Fitting a nanobody to a bacterial DUF4440 protein

Let's begin with a leucine. It sits in a loop of our target, a bacterial DUF4440 domain-containing protein, and the framework, CDR1 and CDR3 of our starting nanobody all gather around it. Every structure and binding outcome here is predicted by computer, and none is measured.

The target: MEISIQTQEIESLEKQLIEAIKKSDIPFLESVIHEDLRFIAPNGLIVTKEMDLDSHKNKTMLVESIVSKLEEIQIINDTAIVLIVYDTKGTMLGNPIEGRFRYLRVWKQFSNGYQIIAGSCIKIES

The starting binder: QVQLQESGGGLVQAGGSLRLSCAASGSSLKGVLVGWYRQAPGKQREFVAISYKETTEYAGSVKGRFTISRDNAKNTVYLQMNSLEPEDTAVYYCNVQGVFGDYWGQGTQVTVSA

This is the structural model for those sequences.
Amino acid sequence: MEISIQTQEIESLEKQLIEAIKKSDIPFLESVIHEDLRFIAPNGLIVTKEMDLDSHKNKTMLVESIVSKLEEIQIINDTAIVLIVYDTKGTMLGNPIEGRFRYLRVWKQFSNGYQIIAGSCIKIES
Amino acid sequence: QVQLQESGGGLVQAGGSLRLSCAASGSSLKGVLVGWYRQAPGKQREFVAISYKETTEYAGSVKGRFTISRDNAKNTVYLQMNSLEPEDTAVYYCNVQGVFGDYWGQGTQVTVSA
């Protein structure tokens, strides 16, 4: 079976994800995060879907702004690997966050749409 | 800004028990990963226990003797330490983990005498 991911679809989802993160759009986040997600945070914490959604639901993470720079989208069959940099401002547990972060994000095509199945994030200089 | 204050440490004889508390202010611990770590003199800080909702995990050296629990209404996490041994002597730290960083308390000293 031929599987063909369109780069434009991934670009659109990445833009929608940024808005969902800023607005804590739980329905959207729930729809695009795979149940078995593993995400490595900058501090080494392994974040699951439940943990990520909880940070929004409980307002322990509030993202006020993201300025993004898409670095690469690589399509491999039913999988898209995204490298993207976020300049982020917000709060975590009431403490200000401000920094530049490089994300690696893996999207996989399923019968009902694309979902994020894995990723990681590191803080980078300036 | 979240602040964590540990309490309940002290001097106890081997075989005894202590309950540590970690009270949080400035942010809710509901749905937040909270842990206990310890550091003995001259050693690296080591993992003791974590709690996330109904899930708990323990270091092998304390499993069966220590129990982490939480009271979300009091915004407090506890570490019940039973069957204490001299090697449990350390400063115990409460920690909350966020995606963008860790937040630590000041620590509470536990000393277990032979």

Numbering runs sequentially along each chain, not by an antibody scheme, so that leucine is target Leu93. Nearby, binder Val99 and Phe100 meet a hydrophobic patch around target Met92, while binder Tyr52 and Lys53, in CDR2, face a target helix carrying Glu50, Met51 and Asp54.

In our first design, arginine in place of Lys53 is expected to improve binding. Both side chains lie against target Glu50 and form salt bridges with Glu50 and Asp54, so the contacts alone don't explain the gain. Perhaps arginine's broad charged tip spans the acids better. This becomes the current lead, and each design builds on whichever lead is current.

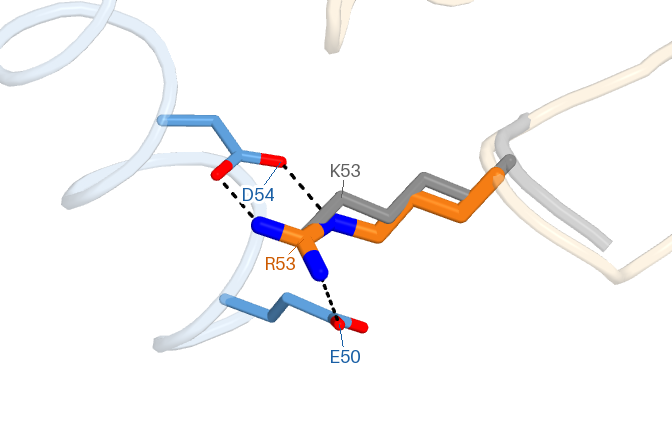
Arginine in place of Lys53, with the old side chain gray, the new one orange, and target Glu50 and Asp54 blue. Throughout, dashed lines are the polar contacts of just the one model drawn; the text counts only contacts that most of the models share.

With leucine in place of Tyr52 and tyrosines in place of Phe100 and Gly101, the binder is predicted to hold the target far less firmly. Tyr52 had hydrogen bonded to the helix, Phe100 had nestled among target Pro42, Met92, Ile97 and Phe101, and Gly101 had grazed Asn43. No reliable complex emerges, and we can't apportion the blame.

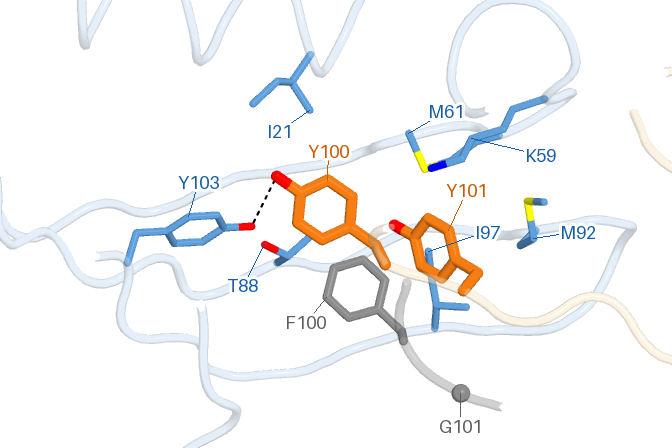
Tyrosines in place of Phe100 and Gly101, with target residues including Met61, Met92 and Ile97.

For isoleucine in place of Tyr52 alone, the model reports greatly impaired binding. It cannot place the binder with confidence. The tyrosine had rested on target Glu50 and Met51, hydrogen bonding to their backbone and to Asp54, and isoleucine's side chain can make no such bonds.

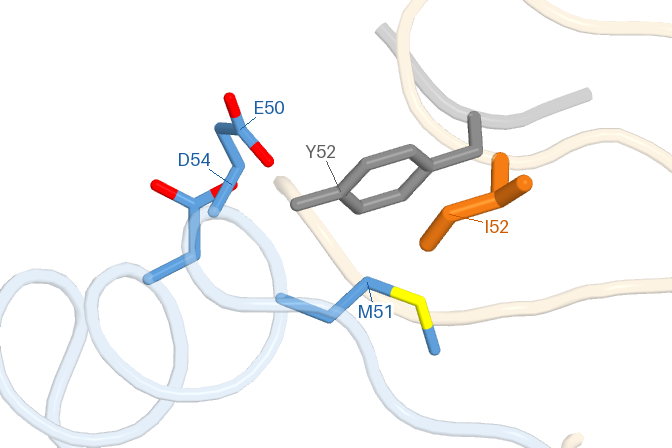
Isoleucine in place of Tyr52, beside target Glu50, Met51 and Asp54.

After serine goes in place of Val99, the predicted affinity is lower. Valine's contact with target Ala41 and Met92 gives way to faint brushes with Asp52, Ser55, Met61 and the target's own Tyr103. The binder shifts, gaining contact with target Leu45, Met51 and Asn58 but loosening around Leu93 and Gly94. Serine may be too small and polar to anchor CDR3.

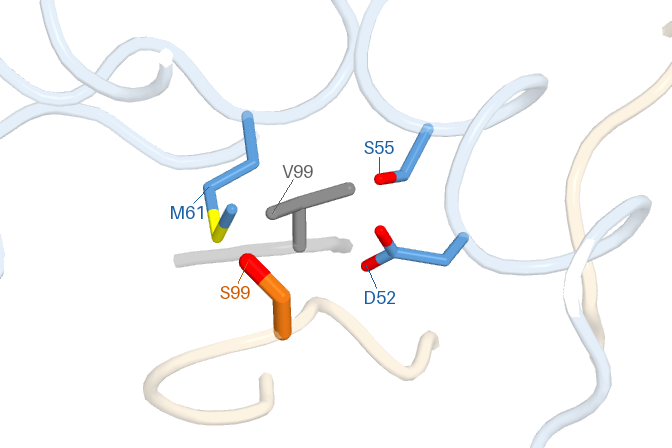
Serine in place of Val99, with the old binder overlaid on the new pose, near target Asp52, Ser55 and Met61.

Together, aspartate in place of Gly26, phenylalanine in place of Leu33 and alanine in place of Val99 are expected to weaken binding sharply. Gly26 and Leu33 had only skimmed the target, while Val99 sat against Ala41 and Met92. Without a trustworthy structure, the cause stays open.

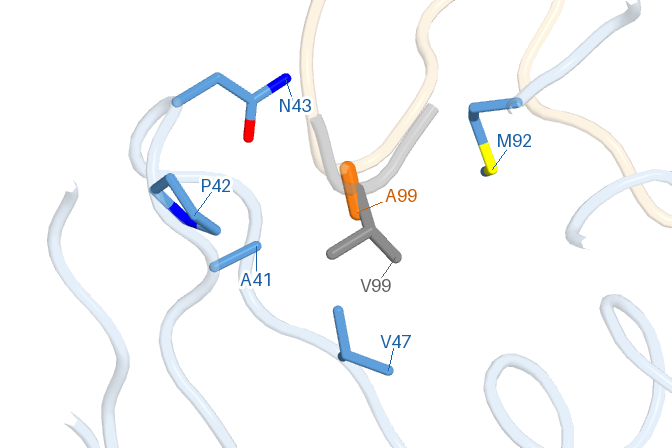
Alanine in place of Val99, with target residues including Ala41, Val47 and Met92.

With glutamine in place of Val99, the modelled binder holds the target about as firmly. Glutamine keeps target Ala41 and Met92, reaches Val47 and hydrogen bonds to Asp52, while binder Gln97 loses target Leu45. A polar residue seems tolerable if it still fills the space. The current lead keeps valine.

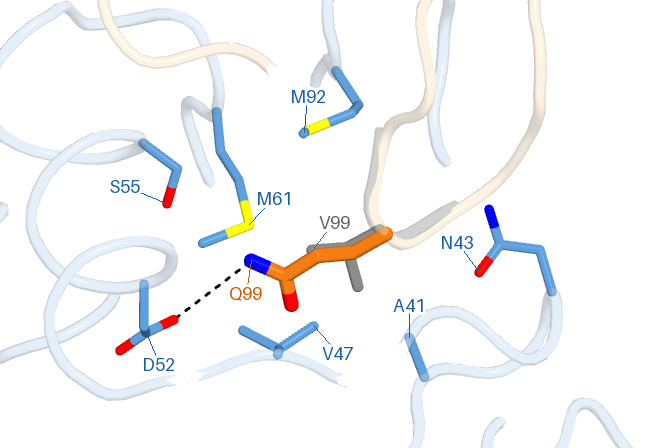
Glutamine in place of Val99, with target residues including Ala41, Val47, Asp52 and Met92.

For serine in place of Lys30, in CDR1, the model reports impaired binding. Lysine lay along target Asn58 and made a backbone hydrogen bond to it. Serine hardly reaches Asn58 or Thr60, suggesting that a larger side chain helps seat this loop.

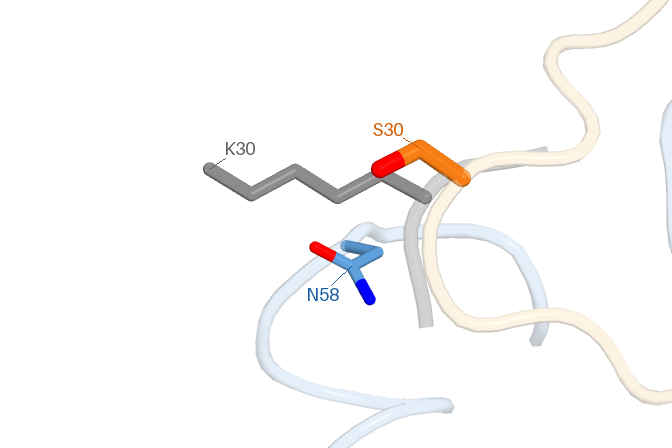
Serine in place of Lys30, beside target Asn58.

After we put tryptophans in place of Lys30 and Tyr52, and serine in place of Arg53, the computed affinity is far lower. The old residues all engaged the target's helical stretch from Glu50 to Asn58. No dependable arrangement is found, and the effects can't be separated.

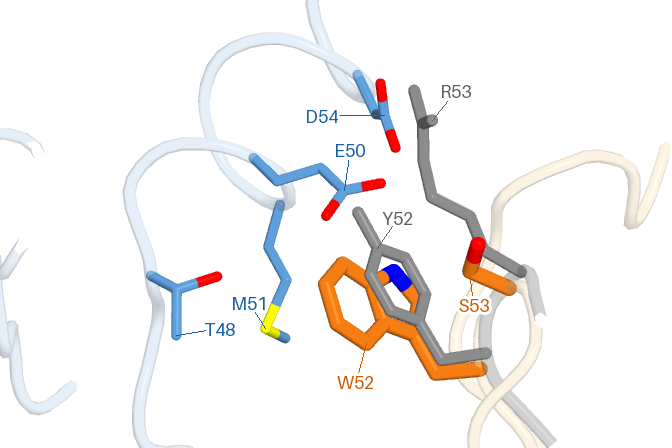
Tryptophan in place of Tyr52 and serine in place of Arg53, near target Thr48, Glu50, Met51 and Asp54.

Asparagine in place of Tyr52 is expected to weaken binding severely. The binder's position becomes uncertain. Asparagine can hydrogen bond, but probably lacks the reach and flat surface that tyrosine offers target Glu50, Met51 and Asp54. Neither it nor the nonpolar isoleucine stands in for a hydroxyl-bearing ring.

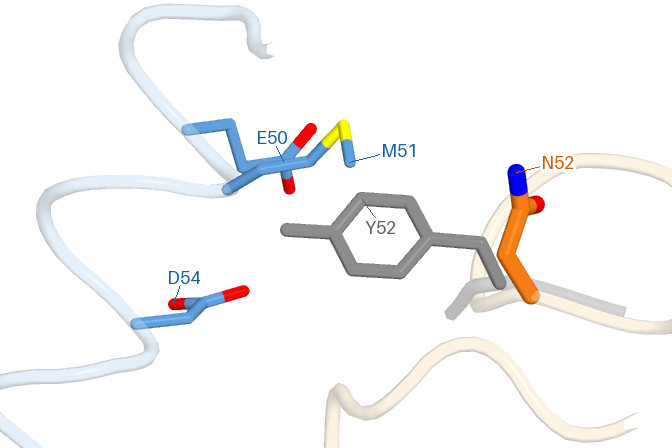
Asparagine in place of Tyr52, beside target Glu50, Met51 and Asp54.

With threonine in place of Ser28, isoleucine in place of Lys30 and lysine in place of Gln97, the binder is predicted to hold the target more firmly. Thr28 stays peripheral, Ile30 preserves lysine's contacts with target Asn58, and Lys97 eases away from Leu45. Elsewhere, binder Val99 gains a backbone hydrogen bond with target Asn43, and binder Tyr103 a hydrogen bond to Asn95. No single change can claim the credit, and all three enter the current lead.

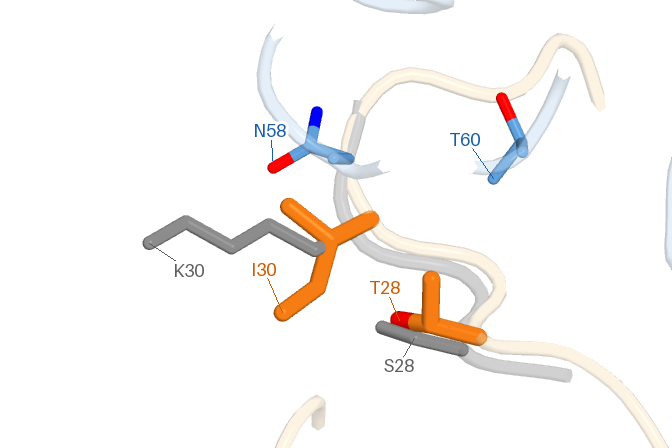
Isoleucine in place of Lys30 and threonine in place of Ser28, near target Asn58 and Thr60.

For tyrosine in place of Arg53, the model reports badly impaired binding. It offers no convincing complex, but a neutral ring cannot replace the salt bridges to target Glu50 and Asp54, so the lost charge is the likely cause.

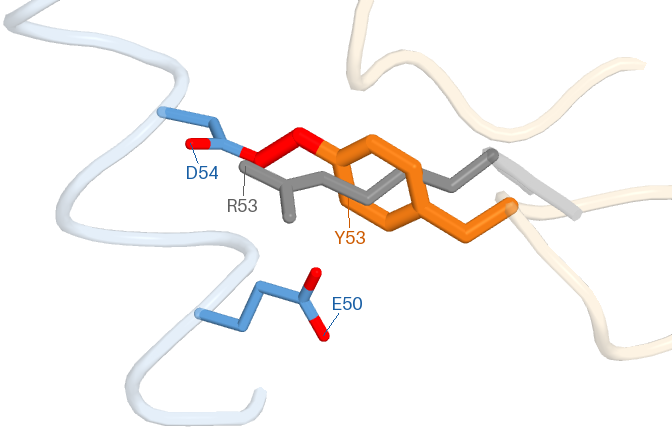
Tyrosine in place of Arg53, beside target Glu50 and Asp54.

After tyrosine goes in place of Gly31, the predicted affinity is lower. The ring presses against target Asp54 and Asn58, which glycine scarcely met, yet the recently gained hydrogen bonds to Asn43 and Asn95 disappear. Bulk in CDR1 may be unsettling CDR3.

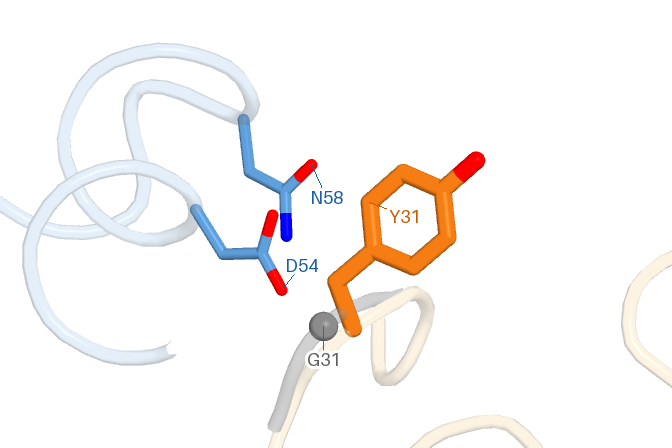
Tyrosine in place of Gly31, beside target Asp54 and Asn58.

Alanine in place of Gly98, in CDR3, is expected to improve binding. Where glycine made only glancing contact, alanine rests on target Met92 and makes a backbone hydrogen bond to Asn43. Its neighbours adjust: Gly101 now bonds to Asn43 while Val99 and Asp102 stop doing so, Val99 reaches target Val47, and Phe100 leaves Pro42. The methyl group plausibly fills a gap and steadies the loop. The current lead takes this change.

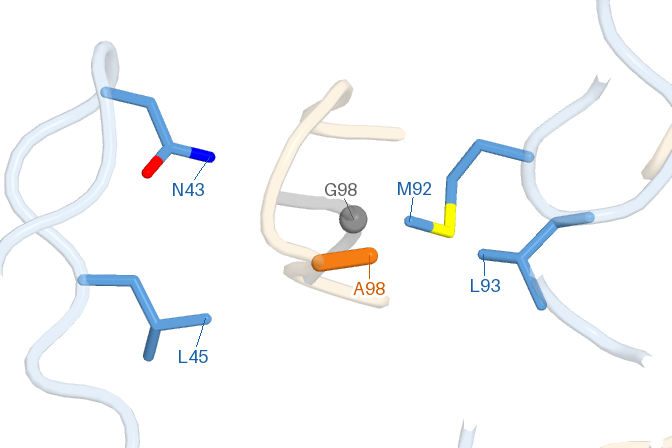
Alanine in place of Gly98, among target Asn43, Leu45, Met92 and Leu93.

With leucine in place of the binder's Tyr103, the modelled grip is far less firm. Tyrosine covered target Leu93 and Asn95, whereas leucine keeps only Leu93. Binder Ser27 and Val32 also lose Leu93, and Val99 loses target Val47, so the ring may brace the surrounding interface.

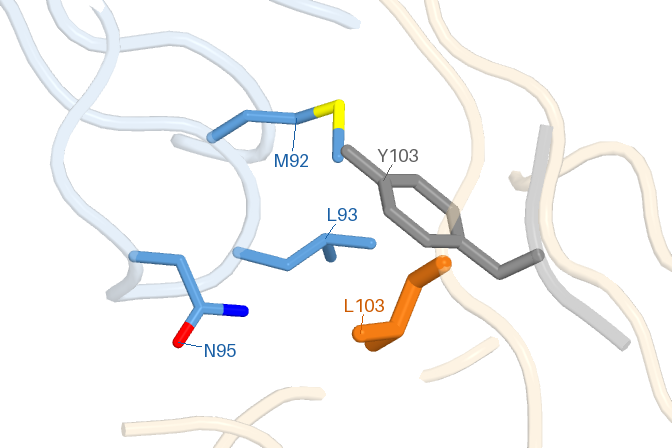
Leucine in place of binder Tyr103, near target Met92, Leu93 and Asn95.

For tyrosine in place of Leu33, serine in place of Lys97 and aspartate in place of Val99, the model reports greatly impaired binding. Tyr33 settles onto target Leu45 and Met51, and Ser97 retains Leu45, but Asp99 loses Ala41 and sits near target Asp52. Repulsion between the acids is a reasonable suspect, though untested alone, and backbone hydrogen bonds to Asn58 and Asn43 also vanish.

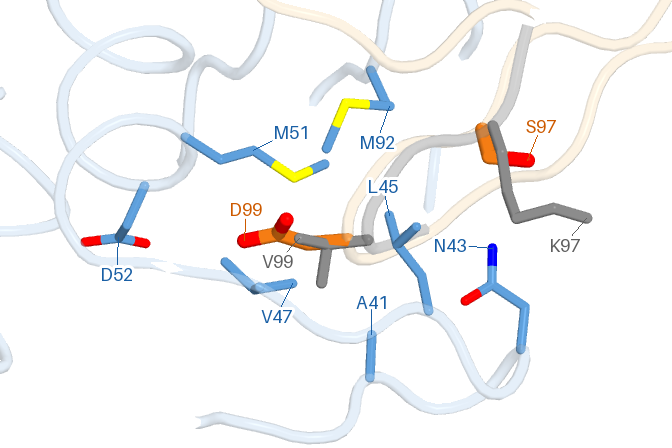
Aspartate in place of Val99 and serine in place of Lys97, with target residues including Ala41, Leu45, Val47 and Asp52.

After we put methionine in place of Lys97, glycine in place of Ala98 and threonine in place of Val99, the computed affinity is far lower. Met97 still meets target Leu45, but position 98 loses Met92, position 99 loses Val47, and binder Phe100 loses Met61. Undoing the helpful alanine probably contributes.

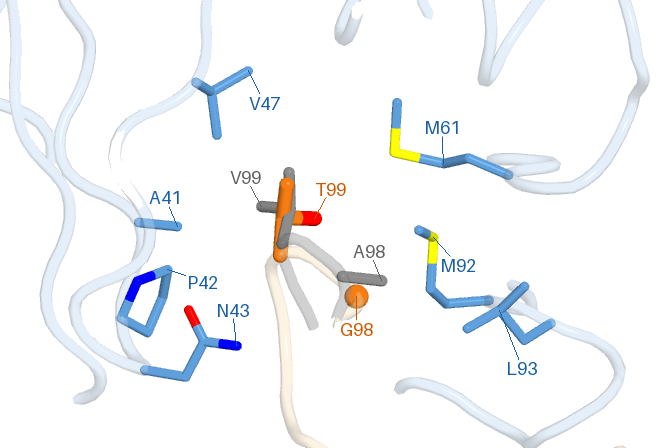
Threonine in place of Val99 and glycine in place of Ala98, with target residues including Ala41, Val47, Met61 and Met92.

So the best design overall carries Thr28, Ile30, Arg53, Lys97 and Ala98. It is predicted to bind far better than the start, with moderate confidence in its interface.

The final binder: QVQLQESGGGLVQAGGSLRLSCAASGSTLIGVLVGWYRQAPGKQREFVAISYRETTEYAGSVKGRFTISRDNAKNTVYLQMNSLEPEDTAVYYCNVKAVFGDYWGQGTQVTVSA

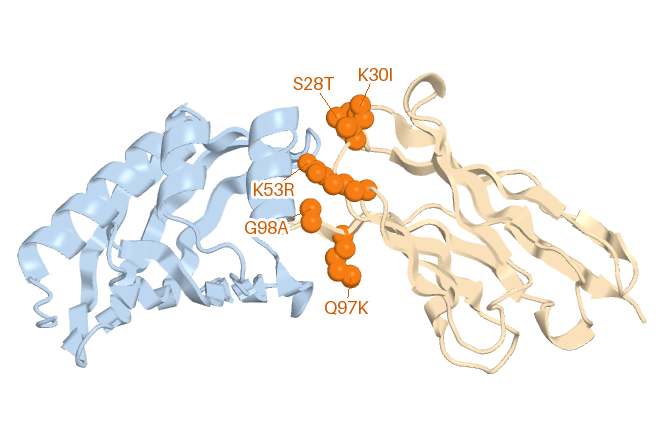
The whole final complex, with the target pale blue, the binder pale orange and side chains that differ from the start as orange spheres.

What does this target want? Against its acidic helix, the predictions favor tyrosine at binder position 52 and a positive charge at 53, preferably arginine. Beside target Asn58, they favor enough side chain at 30 to make contact, and glycine over tyrosine at 31. Around target Met92, they favor alanine at 98 and valine or glutamine at 99, with phenylalanine retained at 100, though that position is never varied alone. They argue against replacing Tyr52, removing the charge at 53, putting serine at 30 or 99 and, less certainly, bringing an acid near target Asp52. And back at target Leu93, they favor a tyrosine at binder position 103, broad enough to cover both that leucine and Asn95.